Scientist: How does a small helical protein grip a surface where greasy side chains lie among threonines and acidic groups? That is the problem on our target, a type 1 periplasmic binding fold superfamily protein from Gilvibacter.

The target sequence is: MKKNLLLLATAVSLVFGACSNDDDNTPDEVNEEEVITTLILTLTPEGGGPTVTFQSEDLDGDGPGEPELTISGQLAPNTTYTSTIVFLNATEDPAENITLEVIQEADEHQVFYLPSSALNLTPTYLDGDGNGNPLGVLMGFTTGENSFGSLTIVLRHEPNKPNDGTLADAGGETDISVTFDNVTIQ

The starting 65-residue minibinder is: QDKPKREAQIIEIQIEQLESFIKILEEQEENGKDDDSKFDKVLKKLKNIKAILEEALKKKKKKRQ

Predicted structure:
Amino acid sequence: MKKNLLLLATAVSLVFGACSNDDDNTPDEVNEEEVITTLILTLTPEGGGPTVTFQSEDLDGDGPGEPELTISGQLAPNTTYTSTIVFLNATEDPAENITLEVIQEADEHQVFYLPSSALNLTPTYLDGDGNGNPLGVLMGFTTGENSFGSLTIVLRHEPNKPNDGTLADAGGETDISVTFDNVTIQ
Amino acid sequence: QDKPKREAQIIEIQIEQLESFIKILEEQEENGKDDDSKFDKVLKKLKNIKAILEEALKKKKKKRQ
Repeated sequence: MKKNLLLLATAVSLVFGACSNDDDNTPDEVNEEEVITTLILTLTPEGGGPTVTFQSEDLDGDGPGEPELTISGQLAPNTTYTSTIVFLNATEDPAENITLEVIQEADEHQVFYLPSSALNLTPTYLDGDGNGNPLGVLMGFTTGENSFGSLTIVLRHEPNKPNDGTLADAGGETDISVTFDNVTIQ
Repeated sequence: QDKPKREAQIIEIQIEQLESFIKILEEQEENGKDDDSKFDKVLKKLKNIKAILEEALKKKKKKRQ
């Protein structure tokens, strides 16, 4: 093994090595694409009843995030909800509504809603982009029987559209990903 | 921390976003060749949500006074 040859080749790589401290194994540099501090999903039952709000907020923004996650209540069983999502940059005053950019660039975005297998929750897209492919700012959610699980919400930038509904097929870059672990249908 | 003020600001943002969606769908329906009830059902859902948010906003602003 020629360590001396590697040293000559890595002279250029040392410049990259010196910069890698900002690049702490975070190839998904969400902050460079869009700054999203706040995610709010609001579900309104079609037959009446309380609105349920899922909120993630990362006010401190220290890298791998300790967002404050809240769910305002339980989802009712056997109920159809209509939902909207809002993405904010609250480092700005007033807070910037990033969702308007997602809507304007709908062909280059998709929001994914991924319930765990134990959660009897079925998402349905109600909106689309300029080509009729799903966007995900406006959703339907249908609940089944009592259950408990998680909901993962992912905003992708420049995914393949159309895709098969999976993150793997969609590709692209993650703008934000949040998992709510305390989702209750009861 | 002004939790009621922030809640009102969030509701205002949600209302404005819904107004943008409603406008887009109404323009598409007005220019469309068909009376497809699909857009009408989505529009009805959005207008209902907007009304709920407007009532919530009114309550938040009144309590601050």

Colleague: It has to cover nonpolar patches without stranding polar groups. Every structure and outcome here is a computed estimate, with nothing measured. We compare each mutant with the parent, the best design so far, and all swaps are in the binder.

Scientist: What do I13S and L46M together do to the interaction?

Colleague: They are predicted to loosen it. In helix 1, I13 rests against target L88 and N97; serine keeps N97, adding a backbone hydrogen bond, but loses L88. In helix 2, methionine meets target L138 as leucine does. Lost nonpolar contact may be the cost, but the binder also shifts, and neither swap is isolated.

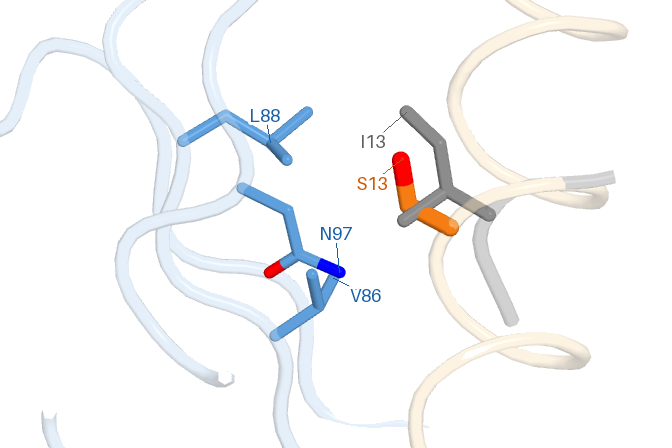
I13S beside target V86, L88 and N97, with the old side chain gray, the new one orange and target residues blue. Dashes in these pictures mark polar contacts in a single prediction; the text follows the consensus of the predictions, so the two can differ.

Scientist: Which direction does binding move with I13F?

Colleague: Sharply downward in the prediction, with no reliable placement of the binder. Perhaps the ring is too bulky for isoleucine's place against target L88 and N97.

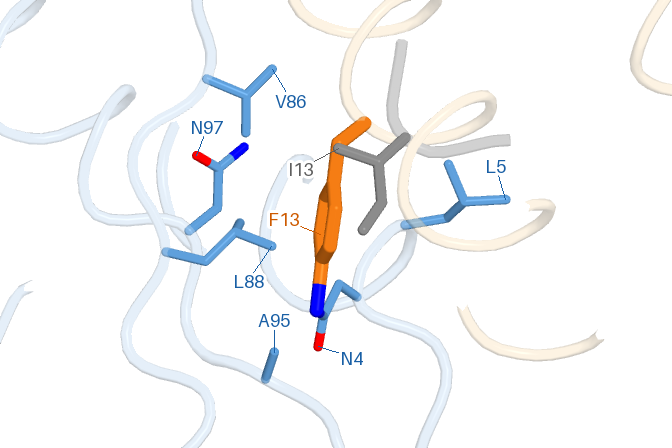
I13F with target residues including V86, L88, A95 and N97.

Scientist: How would Q14E change engagement?

Colleague: Modelled engagement is about unchanged, so the parent stays. The binder shifts, but either side chain hydrogen-bonds from helix 1 to target T42, plausibly because both can accept a bond from its hydroxyl.

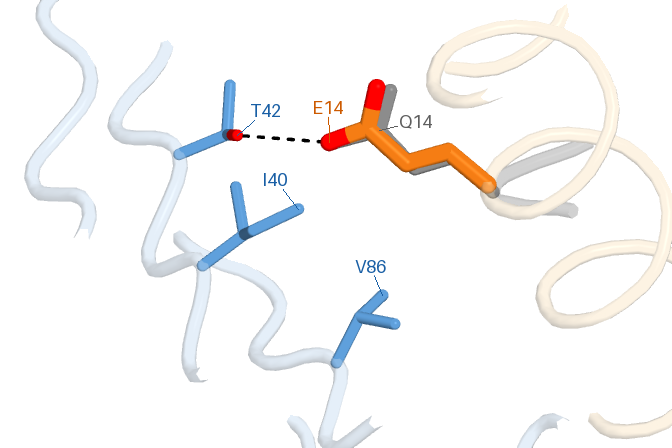
Q14E beside target I40, T42 and V86.

Scientist: True or false: R6M with K45R makes a weaker binder.

Colleague: True, as predicted. In helix 1, methionine gives up R6's salt bridge to target E57 and finds no steady partner. In helix 2, K45 pairs with target E46 and touches T82, whereas arginine lies against target L126 and L138. Both salt bridges go and the binder moves, so the blame can't be divided.

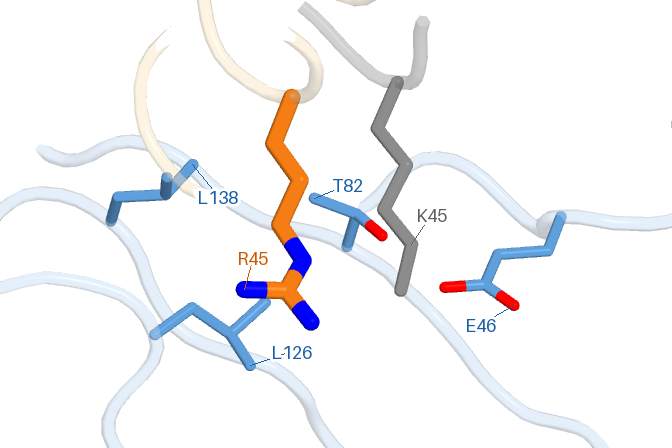
K45R among target E46, T82, L126 and L138.

Scientist: Is I13V with Q14R favourable?

Colleague: No, it is computed to be very unfavourable, leaving no trustworthy arrangement. Valine shortens the side chain that meets target L88, and arginine puts a long cation where glutamine bonds to target T42. Either could be responsible.

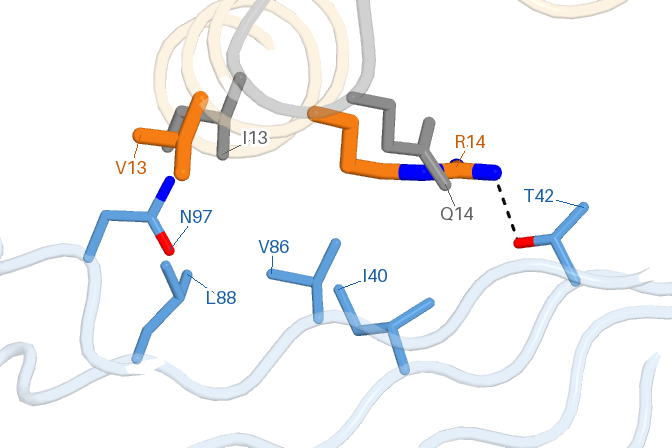
I13V and Q14R with target I40, T42, V86, L88 and N97.

Scientist: What do R6N and V42I do to the interaction?

Colleague: They greatly loosen the predicted interaction. In the parent, R6 pairs with target E57, and V42 in helix 2 grazes target L138. Asparagine removes a charge and isoleucine adds bulk, but without a dependable complex, contacts can't explain the drop.

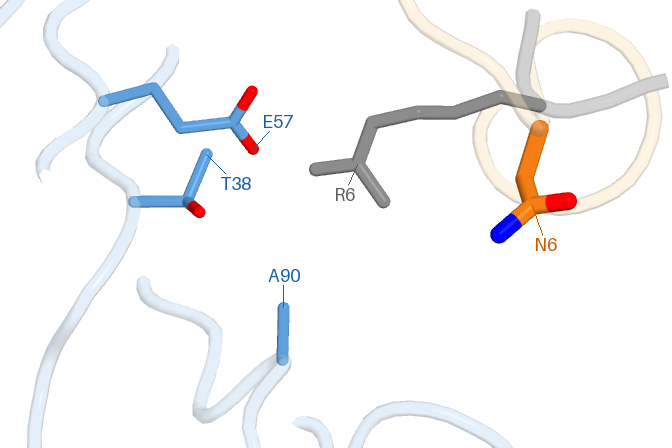
R6N, laid onto the parent's pose, near target T38, E57 and A90.

Scientist: Which way does binding go with K45L and L46M?

Colleague: Far downward, by prediction, and the binder's position becomes uncertain. Leucine can't keep the salt bridge to target E46, and methionine puts a more flexible chain by target L138. L46M is now in two poorer mutants, though never alone.

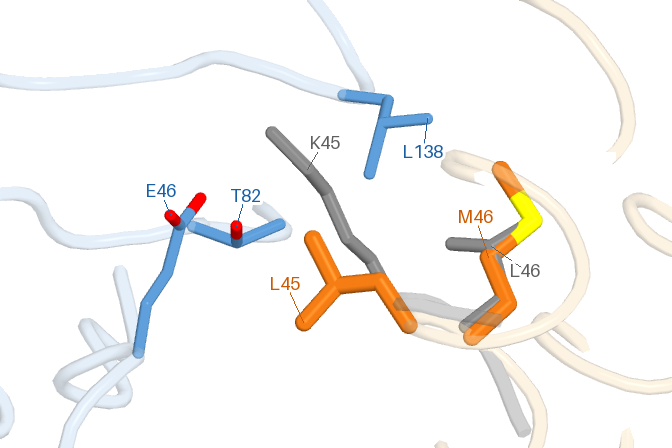
K45L and L46M, laid onto the parent's pose, with target E46, T82 and L138.

Scientist: How would L18F with K45G change engagement?

Colleague: It is expected to weaken severely, with no convincing fit. L18 in helix 1 only brushes target T84, and a ring might crowd there. Glycine removes the side chain that meets target E46 and T82, and may also destabilize helix 2.

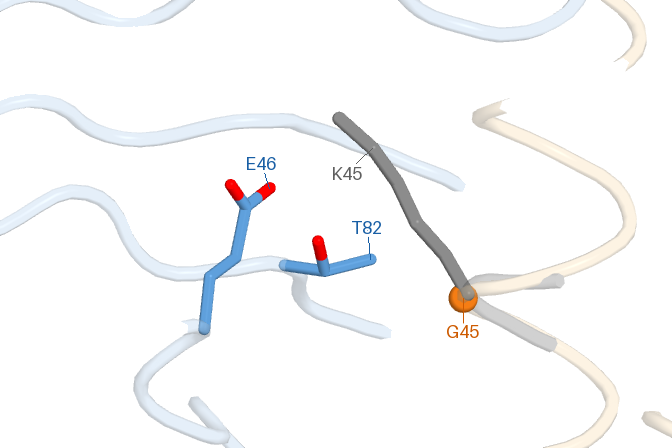
K45G, laid onto the parent's pose, beside target E46 and T82.

Scientist: True or false: Q17N weakens binding.

Colleague: False; predicted binding strengthens, and this becomes the parent. Q17 in helix 1 hydrogen-bonds to target N97, T99 and the I85 backbone. Asparagine drops the I85 bond, keeps the others and touches target I103. Binder E16 gains a hydrogen bond to target N97 and contact with L100, and binder I13 meets target V86, though binder I49 leaves target T44. The shorter amide may let the helix settle closer.

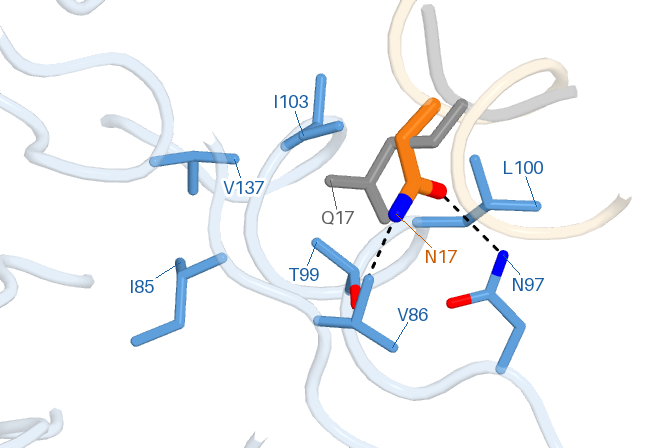
Q17N with target residues including I85, N97, T99 and I103.

Scientist: Is Q28W favourable?

Colleague: Yes, it is predicted to be, and it carries forward. Q28 in helix 1 has no lasting target contact, while tryptophan lies against target loop residues A106, D129 and G130. Binder K33, V42 and K45 also gain contacts with target G130, D127 and L126 respectively, while binder I13 leaves target N97. The broad ring probably extends the interface, since glycine leaves the loop backbone accessible.

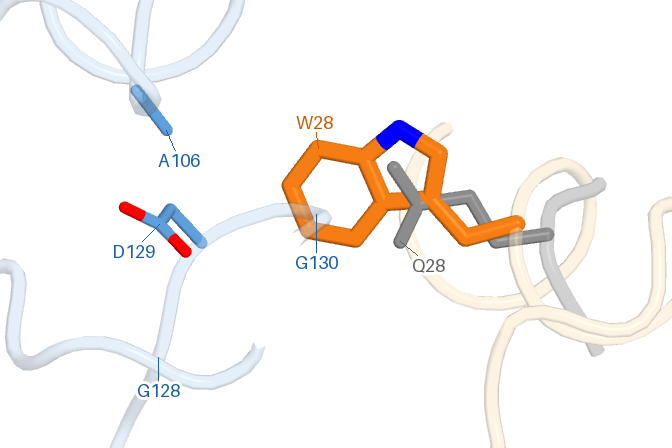
Q28W, with the old binder laid onto the new pose, beside target A106, G128, D129 and G130.

Scientist: What do D34V and V42T do to the interaction?

Colleague: They tighten the modelled interaction, and both join the parent. In the binder's loop, D34 has no steady partner, and valine just skims target D129, G130 and G132. Threonine at 42 keeps the contact with target D127, adds L138 and hydrogen-bonds to the L126 backbone. Binder F39 gains target G128, while binder I13 and I49 lose target V86 and T82 respectively. The new hydroxyl may help, as may removing a negative charge near an acidic loop; I can't separate them.

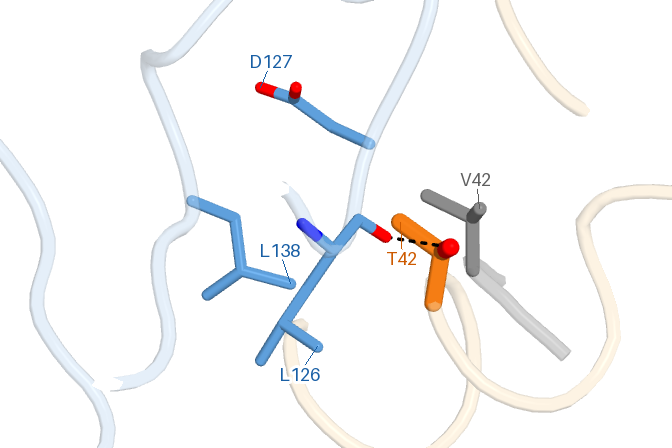
V42T beside target L126, D127 and L138.

Scientist: Which direction does binding move with K45I?

Colleague: Predicted binding stays about flat, and the parent keeps lysine. Isoleucine retains target L138 but loses L126 and the E46 salt bridge. That suggests the bridge is dispensable in this parent, though it may matter more in the starting design.

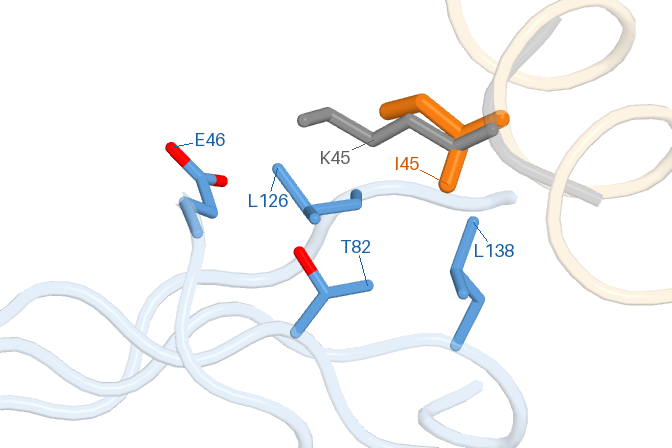
K45I among target E46, T82, L126 and L138.

Scientist: How would E16P change engagement?

Colleague: It weakens computed engagement drastically. Proline loses glutamate's hydrogen bond to target N97 and its contact with L100, and new contacts elsewhere with target T84, I103 and T44 don't compensate. Lacking a backbone amide hydrogen, proline probably also distorts helix 1.

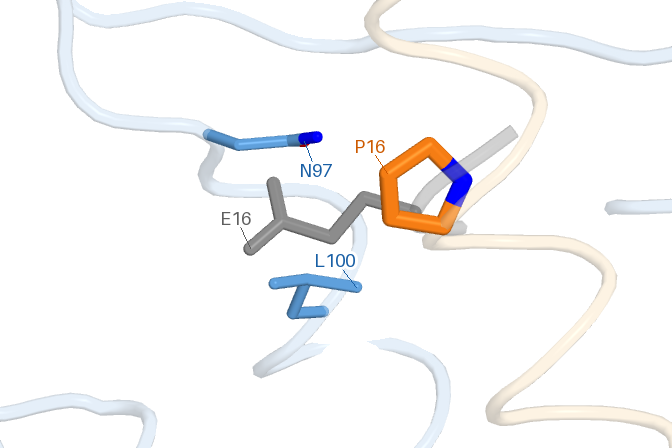
E16P beside target N97 and L100.

Scientist: True or false: R6Y makes a weaker binder.

Colleague: False; expected binding barely shifts, and the parent stands. Tyrosine trades the salt bridge for glancing contacts with target T38, I40, Q55 and E57. This charge pair also looks dispensable here.

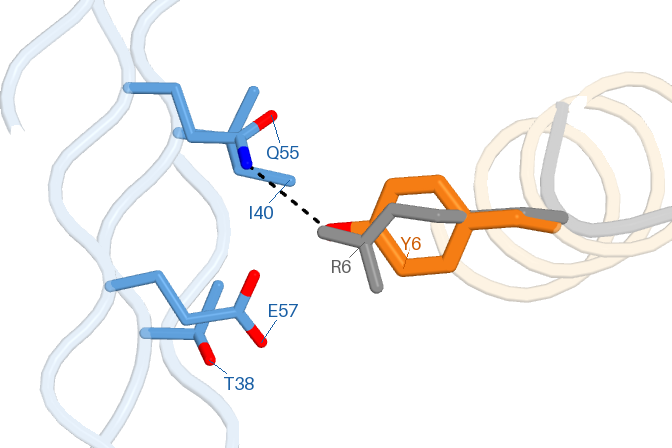
R6Y near target T38, I40, Q55 and E57.

Scientist: Is F21L a favourable swap?

Colleague: No, the prediction is unfavourable. From helix 1, F21 spans target I103, D127, L135 and V137, while leucine reaches only I103 and V137. Binder F39 and T42 also lose their contacts with target G128 and D127, despite gains by binder I13 and N17. The ring seems to help seat both helices against that loop.

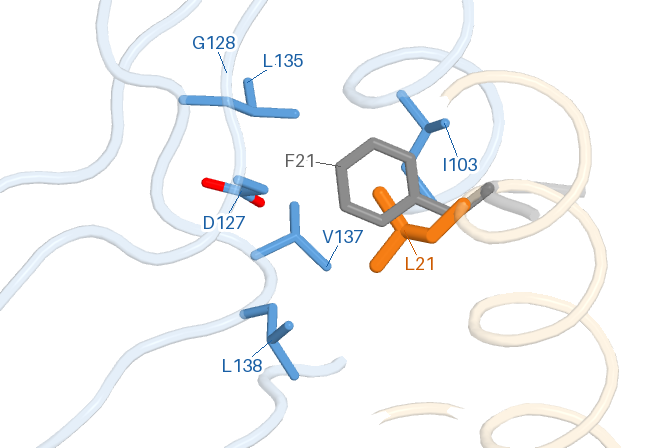
F21L with target residues including I103, D127, L135 and V137.

Scientist: What does P4L do to the interaction?

Colleague: Nothing notable is predicted, so it isn't kept. Leucine generally suits helices better, but neither residue makes steady target contact from this early position in helix 1. Binder I49 regains target T82 without evident benefit.

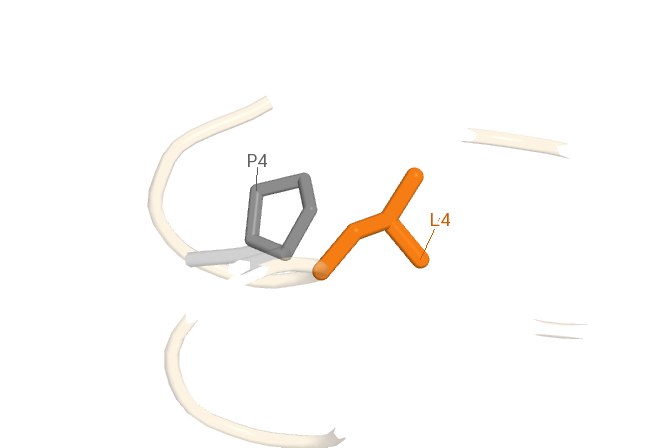
P4L, with no target residue close enough to draw.

Scientist: Which way does binding move with R6Y and F21L together?

Colleague: Downward, as modelled. Tyrosine replaces the salt bridge to target E57 with a hydrogen bond, while leucine again loses target D127 and L135, and binder F39 and T42 lose the same loop contacts. Given the single swaps, F21L is the likely cause.

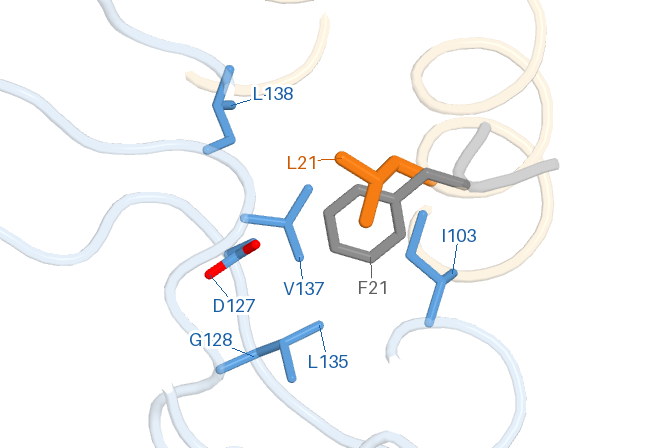
F21L in the double mutant, with target residues including I103, D127, G128, L135 and V137.

Scientist: Which design is best overall?

Colleague: The one carrying Q17N, Q28W, D34V and V42T. It is predicted to bind far better than the start, with a confidently modelled interface.

Its sequence is: QDKPKREAQIIEIQIENLESFIKILEEWEENGKVDDSKFDKTLKKLKNIKAILEEALKKKKKKRQ

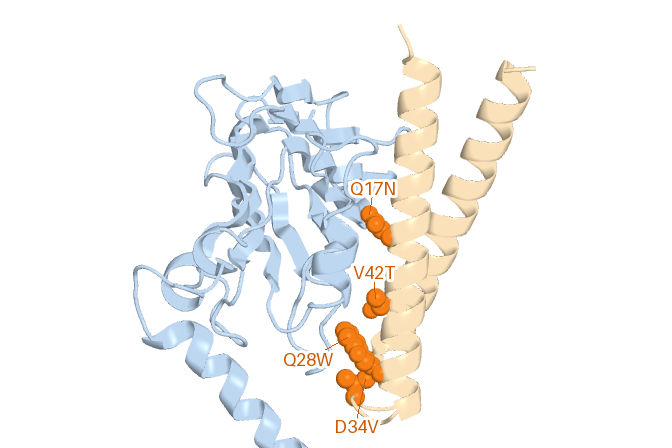
The final complex, with the target pale blue, the binder pale orange and side chains that differ from the start as orange spheres.

Scientist: So what does this target want from a binder?

Colleague: Along binder helix 1, the predictions favour isoleucine at 13 against target L88, a short amide at 17 bonding to target N97 and T99, phenylalanine at 21 across target I103, L135 and V137, and tryptophan at 28 on target D129 and G130. Binder I10 covers target I40, binder E16 meets target N97 and L100, and either glutamine or glutamate at 14 serves target T42.

Further along, they favour valine at 34 together with threonine at 42, whose hydroxyl can reach the target backbone, while binder L46 rests on target L138. The salt bridges from binder 6 and 45 each appear replaceable in the best design. The predictions argue against a bulky ring at 13, proline at 16 and shrinking 21 to leucine.